# Reading a Nanobody Interface on a Small Bacterial Protein

## The target and its site

The target is MGEO_18590, an UPF0235 family protein from Rhodobacterales. The binder is a nanobody, which meets it through three loops: CDR1, CDR2 and CDR3.

Target sequence: MSKNSLASFAQSGATLAVRVTPNARANKVEIEDETIKISVTAPPADGKANAAVIKLLSKALGVAKTRLNLVQGHKGRDKVFRLD

Starting binder: QVQLQESGGGLVQPGGSLRLSCAASGLTSTNTIMSWYRQAPGKERELVATTGADGDDTQYADSVKGRFTISRDNAKNTVSLQMNSLKPEDTAVYYCNLERIRGAFAVPYWGQGTQVTVSS

The predicted pose of the binder on its target:
Amino acid sequence: MSKNSLASFAQSGATLAVRVTPNARANKVEIEDETIKISVTAPPADGKANAAVIKLLSKALGVAKTRLNLVQGHKGRDKVFRLD
Amino acid sequence: QVQLQESGGGLVQPGGSLRLSCAASGLTSTNTIMSWYRQAPGKERELVATTGADGDDTQYADSVKGRFTISRDNAKNTVSLQMNSLKPEDTAVYYCNLERIRGAFAVPYWGQGTQVTVSS
């Protein structure tokens, strides 16, 4: 996983949809079939997967974590963020 | 083609209530984020409230929390904003926004806006 790998997506006001796999073997950010796919080693419980996703996505975008707001999919694997 | 039509704006005294509604037509999917934005004269447009497709993921601007409630009815493809305890500072044009999720991105649609004026 590399910092700024999704920097071209980091426009203020952007809405970004991601597909999340919790309990993965490694942390990974990739684009597949025009979808952002995020794997996290963190389990899905107690918001741990969501926190890990925010960390990985913010690093890939090259933005502060506080600029990402989860607007859909708090409990699900298909998540949508708005970038402030 | 997706079209959004707002209604429910008007003139109200401080402390009063209004309910805004936005009907979406031409929509073939409920995988959408629906939001209300507002813009006061001389100010930048700001997000007021947003809701995801299932209604569980609502968010509000700090200035309206506890006073405004966003809700949506997917059967009617409508989103509403109940505005209570209105203040003069809430005076603005309110815009309905719909974003269709397509892959990693969203395609936005905007209504024409409805005026809300809070004045004695």
């Amino acid at each position: 996983m590399s910092k700024n790998s999704l920097a071209s997506f980091a426009q203020s006001g952007a809405t970004l949809a991601v597909r999340v796999t919790p309990n993965a073997r490694a942390n990974k950010v990739e684009i597949e079939d025009e979808t952002i796919k995020i794997s996290v080693t963190a389990p899905p419980a107690d918001g741990k997967a969501n926190a890990a996703v925010i960390k990985l996505l913010s690093k890939a975008l090259g933005v502060a974590k506080t600029r990402l707001n989860l607007v859909q999919g708090h409990k699900g694997r298909d998540k949508v963020f708005r970038l402030d | 083609q997706v079209q959004l039509q707002e209604s429910g704006g008007g003139l109200v005294q401080p402390g009063g209530s209004l309910r805004l509604s936005c009907a979406a037509s031409g929509l073939t999917s409920t995988n959408t984020i629906m939001s209300w934005y507002r813009q006061a004269p001389g100010k930048e447009r700001e997000l007021v409230a947003t809701t995801g497709a299932d209604g569980d993921d609502t968010q509000y601007a700090d200035s309206v929390k506890g006073r405004f409630t966003i809700s949506r009815d997917n059967a009617k493809n409508t989103v509403s904003l109940q505005m209570n305890s209105l203040k003069p500072e809430d005076t603005a044009v309110y815009y309905c926004n719909l974003e269709r999720i397509r892959g990693a991105f969203a395609v936005p649609y905007w209504g024409q806006g409805t005026q809300v004026t809070v004045s004695s």

No one has measured binding here: every structure and every effect described below is a computed prediction.

The site is mostly strand surface. Target residues Ala14 to Ala17, Leu70 to Gln72, Val80 and Arg82 form its core, with Phe9 from a helix at one end and Gly73 and His74 in a loop at another. It mixes greasy patches, exposed backbone and one prominent positive charge, Arg82.

In the starting design, CDR1 and CDR2 cover target residues 70 to 74, while CDR3 runs along Thr15, Ala17 and Glu34. Each round below modifies the current lead, the best design so far.

## Thr50 and the CDR3 loop

Would you keep the T50W variant or drop it? Binder Thr50, in CDR2, only lightly touches target Val71 and Arg82.

Result: Drop it; predicted binding suffers, and the lead stays. Trp50 does gain packing against Asn69, Val71 and Arg82. But binder Asp57 and Gln59 lose hydrogen bonds to the target backbone at Gly73 and Leu70. The bulky ring probably costs more there than it earns.

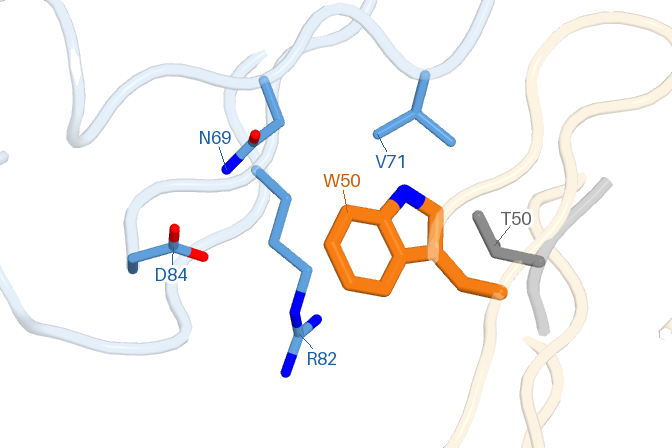
T50W in close-up, with the old side chain gray, the new one orange, and target Asn69, Val71, Arg82 and Asp84 blue. Dashes in these pictures mark polar contacts in a single prediction; the text follows the consensus of the predictions, so the two can differ.

Verdict on G103Y? Binder Gly103, in CDR3, makes slight contact with target Ala17, Glu34 and Thr35.

Result: Neutral, by prediction; the lead is unchanged. Tyr103 rests against Glu34, while binder Asp57 loses its packing on Val71. The added ring seems to find too little surface to matter.

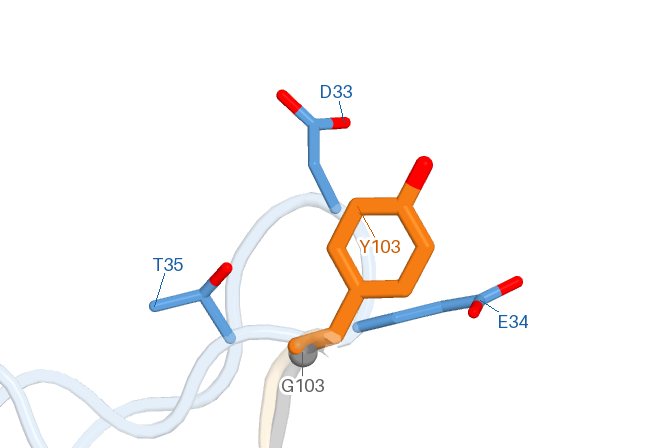
G103Y beside target Asp33, Glu34 and Thr35.

Does T32N/F105L weaken the interaction between the binder and the target? Thr32, in CDR1, lies lightly near target Gln72. Phe105, in CDR3, packs against Phe9 and Leu16.

Result: No, the interaction is predicted to tighten, and this pair becomes the current lead. Asn32 touches Gln72 as lightly as before. Leu105 keeps Phe9 but gives up Leu16, and neighboring Ala106 gains a backbone-to-backbone hydrogen bond with Thr15. The smaller leucine may suit this spot better, though the pair was never split.

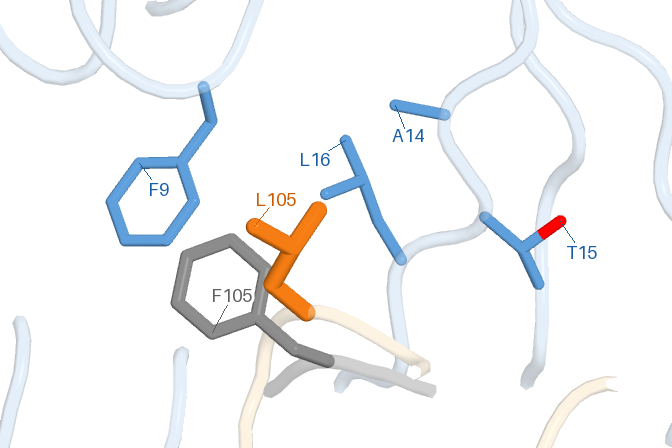
F105L beside target Phe9, Ala14, Thr15 and Leu16.

Would you keep the I101F/G103H variant or drop it? Both sit in CDR3: Ile101 packs on target Val80, and Gly103 grazes Ala17 and Glu34.

Result: Drop it; binding is predicted to suffer badly, so the lead holds. The model settles on no reliable placement, so there are no new contacts to interpret. Phe101 is larger than the isoleucine it replaces and may fit poorly, but His103 could equally be to blame.

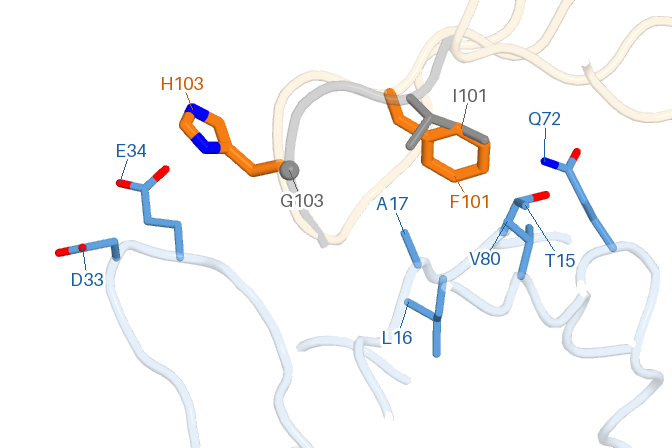
I101F/G103H beside target Thr15, Leu16, Ala17, Asp33, Glu34, Gln72 and Val80.

## Position 57 and the Gly73–His74 loop

Verdict on D57E? Binder Asp57, in CDR2, packs on target Gln72 and His74, and its side chain hydrogen-bonds His74 and the backbone of Gly73.

Result: Beneficial, by prediction; Glu57 joins the lead. It keeps its hold on Gln72, Gly73 and His74 and adds a hydrogen bond to the backbone of His74. The likely reason is reach: glutamate carries the same charge on a longer side chain.

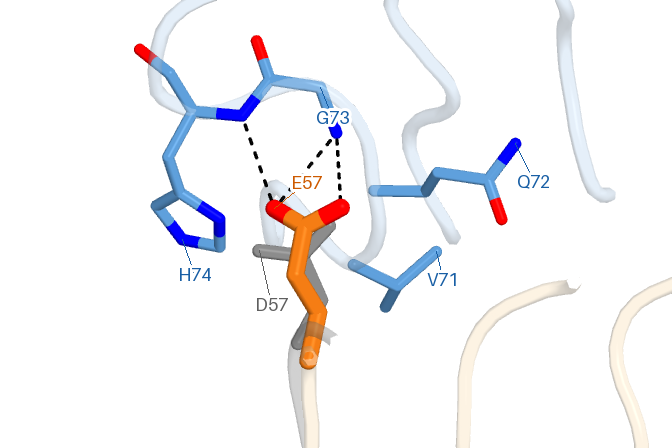
D57E beside target Val71, Gln72, Gly73 and His74.

Does E57T weaken the interaction between the binder and the target? This round replaces the Glu57 just described with a short, uncharged residue.

Result: Yes, it is predicted to weaken the interaction, and Glu57 stays. Thr57 packs on Leu70, Val71 and Gln72 but keeps only the hydrogen bond to the His74 backbone. Binder Gln59 also loses its bonds to Asn69 and the Leu70 backbone. Threonine probably lacks the length and charge to hold this loop.

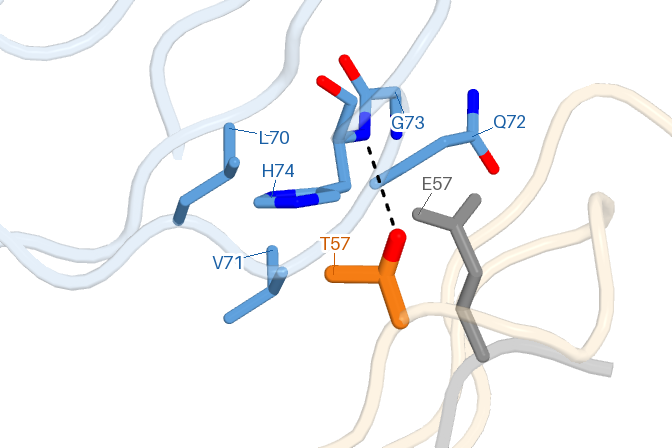
E57T beside target Leu70, Val71, Gln72, Gly73 and His74.

Would you keep the E57D/G103L variant or drop it? Glu57 holds the Gly73–His74 loop; Gly103 still grazes Ala17 and Glu34.

Result: Drop it; predicted binding falls sharply, and the lead stands. The model gives no dependable pose, so the contacts cannot explain the fall. Asp57 served acceptably in earlier leads, which makes Leu103 a suspect, but the pair leaves that open.

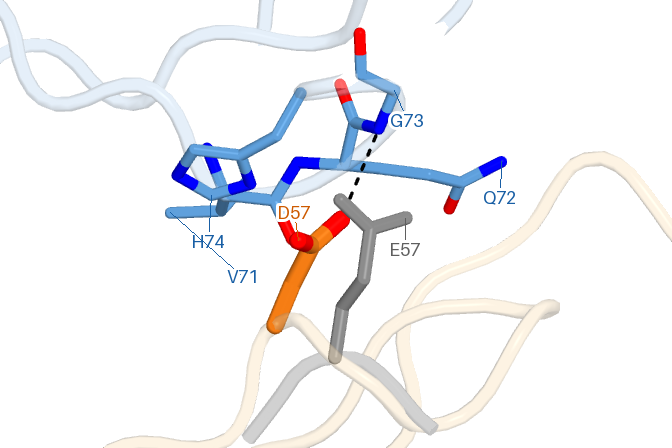
E57D, from the E57D/G103L pair, beside target Val71, Gln72, Gly73 and His74.

## From Ser35 to Ala104

Verdict on S35P/G52I? Binder Ser35, at the end of CDR1, hydrogen-bonds target Arg82. Gly52, in CDR2, lightly meets Gln72.

Result: Strongly detrimental, by prediction; neither replacement is carried forward. Pro35 has no lasting target contact. Ile52 packs on Gln72, yet binder Ala53 loses its backbone hydrogen bond to that same residue, and Thr50 loses its bond to Arg82. Proline's side chain cannot hydrogen-bond, which may be part of the cost.

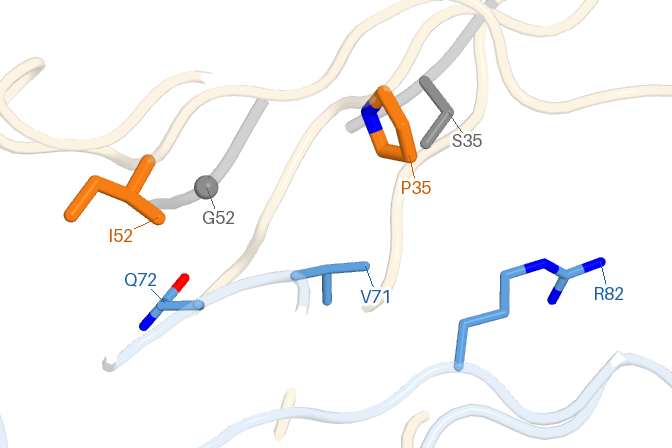
G52I/S35P beside target Val71, Gln72 and Arg82.

Does A104L weaken the interaction between the binder and the target? Ala104, in CDR3, packs on target Phe9 and Ile36 and makes backbone-to-backbone hydrogen bonds with Ala17 and Glu34.

Result: Yes, predicted binding is far weaker, and Ala104 remains. Leu104 touches more of the target, adding Glu34 and Thr35 to its packing, but loses the backbone bond with Ala17. The larger side chain probably crowds a spot that suits alanine.

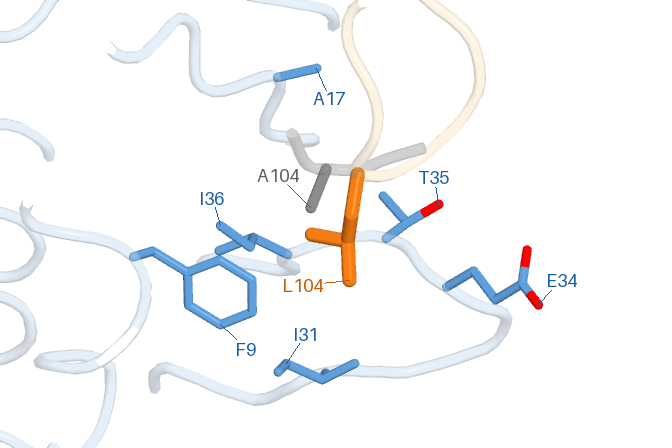
A104L beside target Phe9, Ala17, Ile31, Glu34, Thr35 and Ile36.

Would you keep the T30S variant or drop it? Thr30, in CDR1, has no lasting contact with the target.

Result: Either way; predicted binding doesn't shift, and the lead keeps its threonine. Ser30 makes no lasting contact either, so a small change here has little to act on.

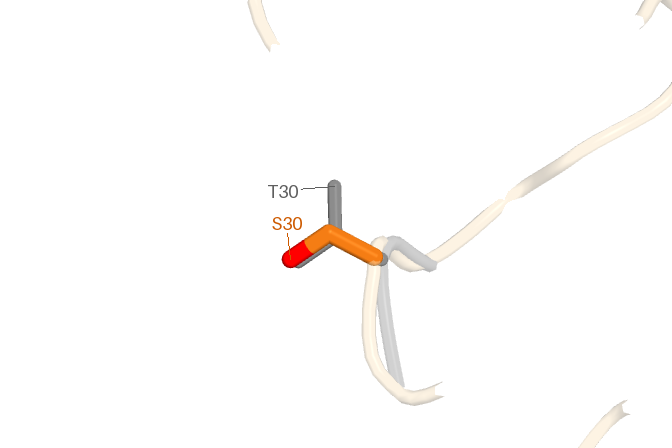
T30S, with no target residue close enough to be drawn.

Verdict on A53L/E99D? Ala53, in CDR2, uses its backbone to hydrogen-bond target Gln72. Glu99, in CDR3, contacts Thr15 and forms a salt bridge with Arg82.

Result: Neutral, by prediction, and the lead is kept. Leu53 retains the backbone bond and adds packing on Gln72, though binder Ile33 loses its own packing there. Asp99 keeps the hydrogen bond to Thr15 and the salt bridge, as might be expected when one acid replaces another.

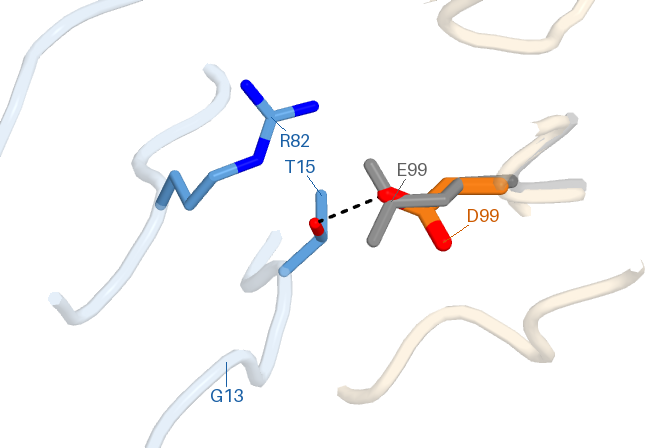
E99D, from the A53L/E99D pair, beside target Gly13, Thr15 and Arg82.

Does S35K/A104E weaken the interaction between the binder and the target? Ser35 hydrogen-bonds Arg82, and Ala104 sits against Phe9 and Ile36.

Result: Yes, the predicted loss is large, and both original residues stay. The model finds no trustworthy pose. Lys35 would bring a positive charge toward Arg82, and Glu104 a charge toward greasy residues; either could plausibly hurt.

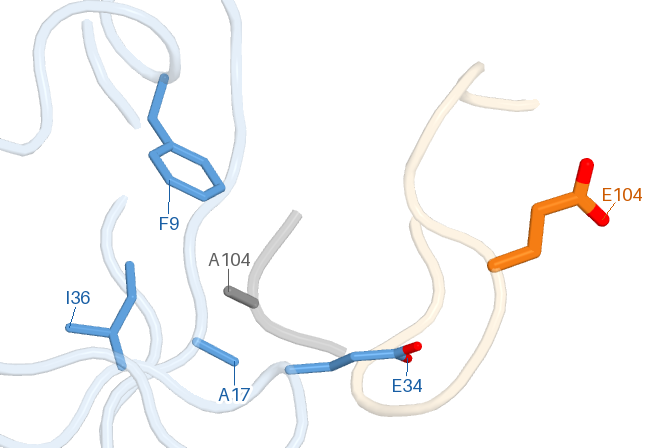
A104E, laid onto the earlier design's pose, beside target Phe9, Ala17, Glu34 and Ile36.

## CDR2 and the Arg82 end of CDR3

Would you keep the E57S/Q59T variant or drop it? Glu57 grips the Gly73–His74 loop, while Gln59 packs on Val71 and hydrogen-bonds Asn69 and the Leu70 backbone.

Result: Drop it; binding is predicted to suffer heavily, and the lead is untouched. Ser57 keeps a hydrogen bond to His74 but loses those to the loop's backbone, and Thr59 retains only faint contact with Leu70 and Val71. Both new side chains are shorter and probably reach too little.

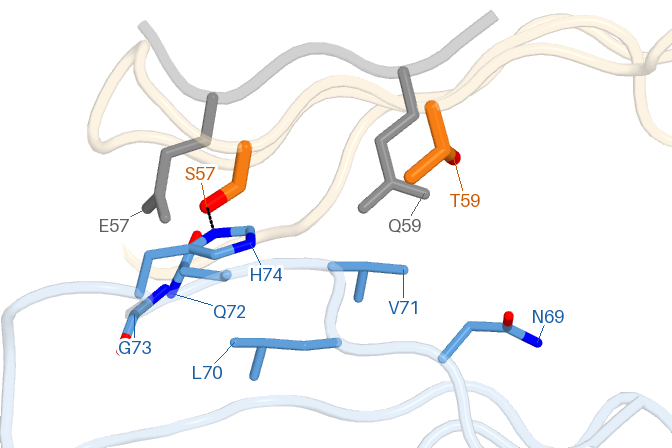
E57S/Q59T beside target Asn69, Leu70, Val71, Gln72, Gly73 and His74.

Verdict on E99N/R100E? Glu99 holds Thr15 and the salt bridge to Arg82; neighboring Arg100 has no lasting target contact.

Result: Beneficial, by prediction; the pair enters the lead. Asn99 keeps only packing on Thr15, and Glu100 makes no lasting contact. Elsewhere, binder Asn31 gains a hydrogen bond to Gln72 and Gln59 gains one to Arg82, while Ser35 and Thr50 lose theirs to Arg82. With a salt bridge gone, the contacts don't clearly explain the gain.

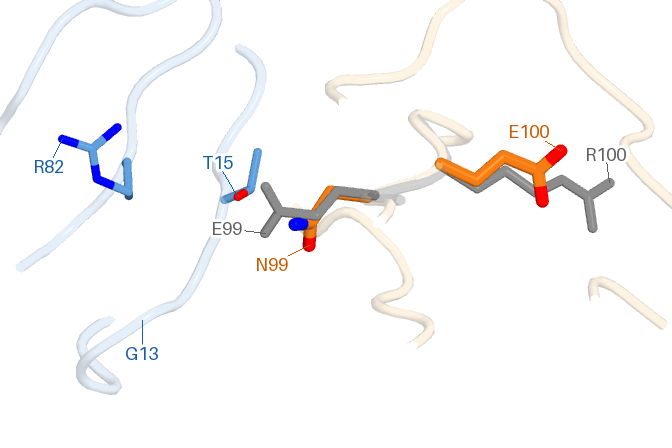
E99N/R100E beside target Gly13, Thr15 and Arg82.

Does E57D/L105F weaken the interaction between the binder and the target? Glu57 holds the Gly73–His74 loop, and Leu105 packs on Phe9. This round restores the starting residue at both positions.

Result: Yes, it is predicted to weaken it greatly, so Glu57 and Leu105 stay. The binder shifts on the target: Asp57 now meets Gly76, and Phe105 packs on Phe9 and Leu16. Contacts with Gln72 from Asn31 and Ala53 disappear. Which replacement drives the shift is unclear.

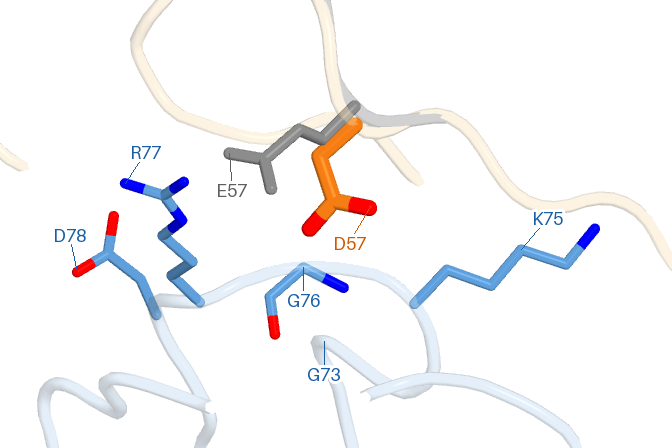
E57D, from the E57D/L105F pair, with the old binder laid onto the new pose, beside target Gly73, Lys75, Gly76, Arg77 and Asp78.

## Gly52, Ala104 and the CDR1 loop

Would you keep the G52L/A104Q variant or drop it? Gly52 brushes Val71 and Gln72; Ala104 still packs on Phe9 and Ile36 and pairs with the target backbone.

Result: Drop it; predicted binding is much worse, and the lead remains. No pose is reliable enough to read. Both side chains are larger than those they replace, so crowding is a fair guess at either position.

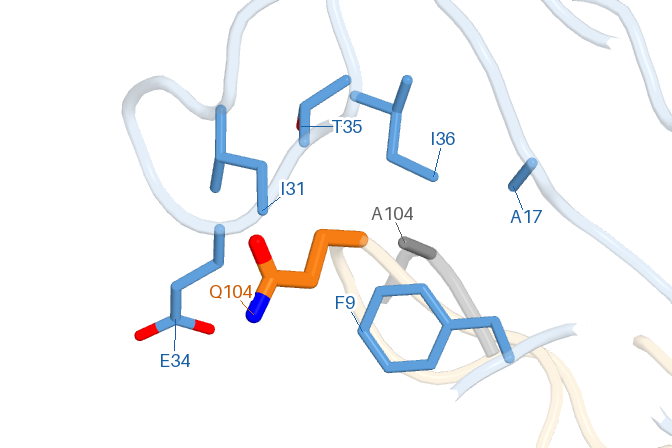
A104Q, from the G52L/A104Q pair, beside target Phe9, Ala17, Ile31, Glu34, Thr35 and Ile36.

Verdict on N99T/A104I? Asn99 packs on Thr15, and Ala104 keeps the contacts just described.

Result: Severely detrimental, by prediction; the lead does not change. Again the modelled pose is too uncertain to show new contacts. Ile104 is greasy like alanine but bulkier, so size may be the problem, though Thr99 cannot be cleared.

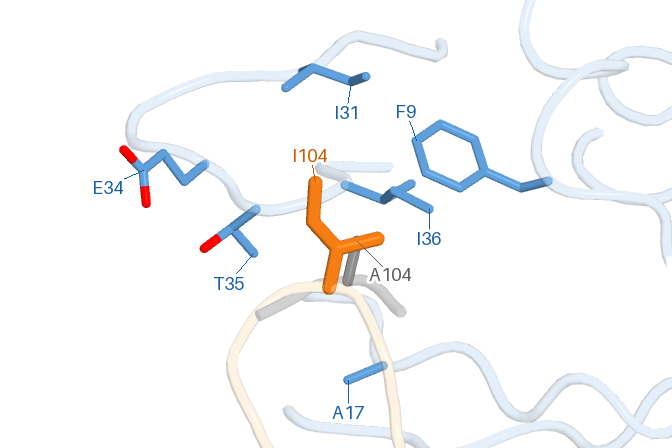
A104I, from the N99T/A104I pair, beside target Phe9, Ala17, Ile31, Glu34, Thr35 and Ile36.

Does N31G/I33V weaken the interaction between the binder and the target? In CDR1, Asn31 hydrogen-bonds Gln72, and Ile33 packs on Val71, Gln72 and Val80.

Result: Yes, it is predicted to weaken the interaction, and the lead stays. Gly31 makes no lasting contact, and Val33 reaches only Val71. Both replacements remove side chain bulk, which probably leaves this patch less covered.

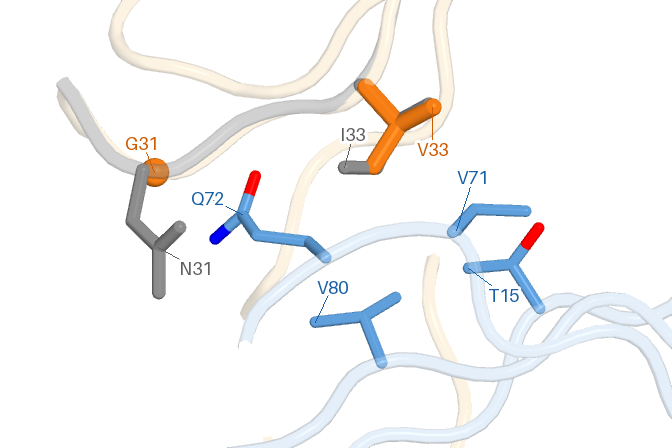
I33V/N31G beside target Thr15, Val71, Gln72 and Val80.

The overall best by prediction is therefore the start plus T32N, F105L, D57E, E99N and R100E, with a large predicted gain over the start.

Final binder: QVQLQESGGGLVQPGGSLRLSCAASGLTSTNNIMSWYRQAPGKERELVATTGADGDETQYADSVKGRFTISRDNAKNTVSLQMNSLKPEDTAVYYCNLNEIRGALAVPYWGQGTQVTVSS

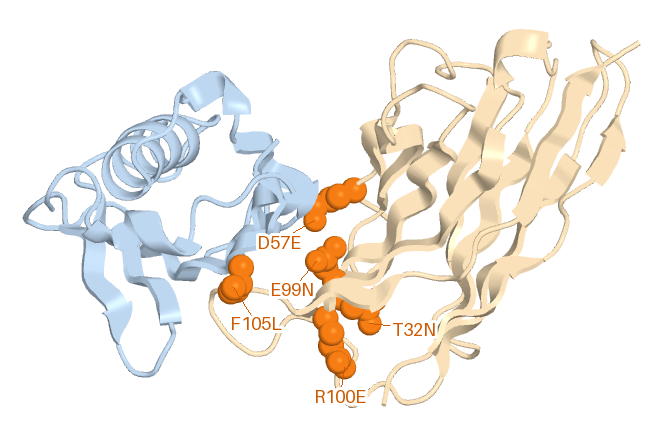
The whole final complex, target pale blue and binder pale orange, with side chains that differ from the start as orange spheres.

## What this target wants from a binder

At position 57, the predictions favor a long, acidic side chain for the Gly73–His74 loop. Glutamate beats aspartate and threonine in single swaps; serine also loses, though alongside Q59T. Gln59 itself looks worth keeping.

At 104, they favor alanine. Leucine alone is far worse, and glutamate, glutamine and isoleucine all fail in pairs. This spot, between Phe9, Ile36 and the target backbone, appears to want something small and uncharged.

Leucine at 105 is favored against Phe9, but only on evidence from pairs. In CDR1, Asn31 and Ile33 together cover Gln72, Val71 and Val80, and trimming both costs binding.

Near Arg82, the lesson is less tidy. Asn99 with Glu100 is favored even without the salt bridge, so that bridge does not look essential. Avoid tryptophan at 50, and be wary of bulk at Gly52 and of proline or lysine at Ser35, where the evidence comes only from pairs. Gly103 tolerates tyrosine, but brings no gain.

The broader lesson is that more contact is not always better: Trp50 and Leu104 both touch more of the target, and both are predicted to bind worse.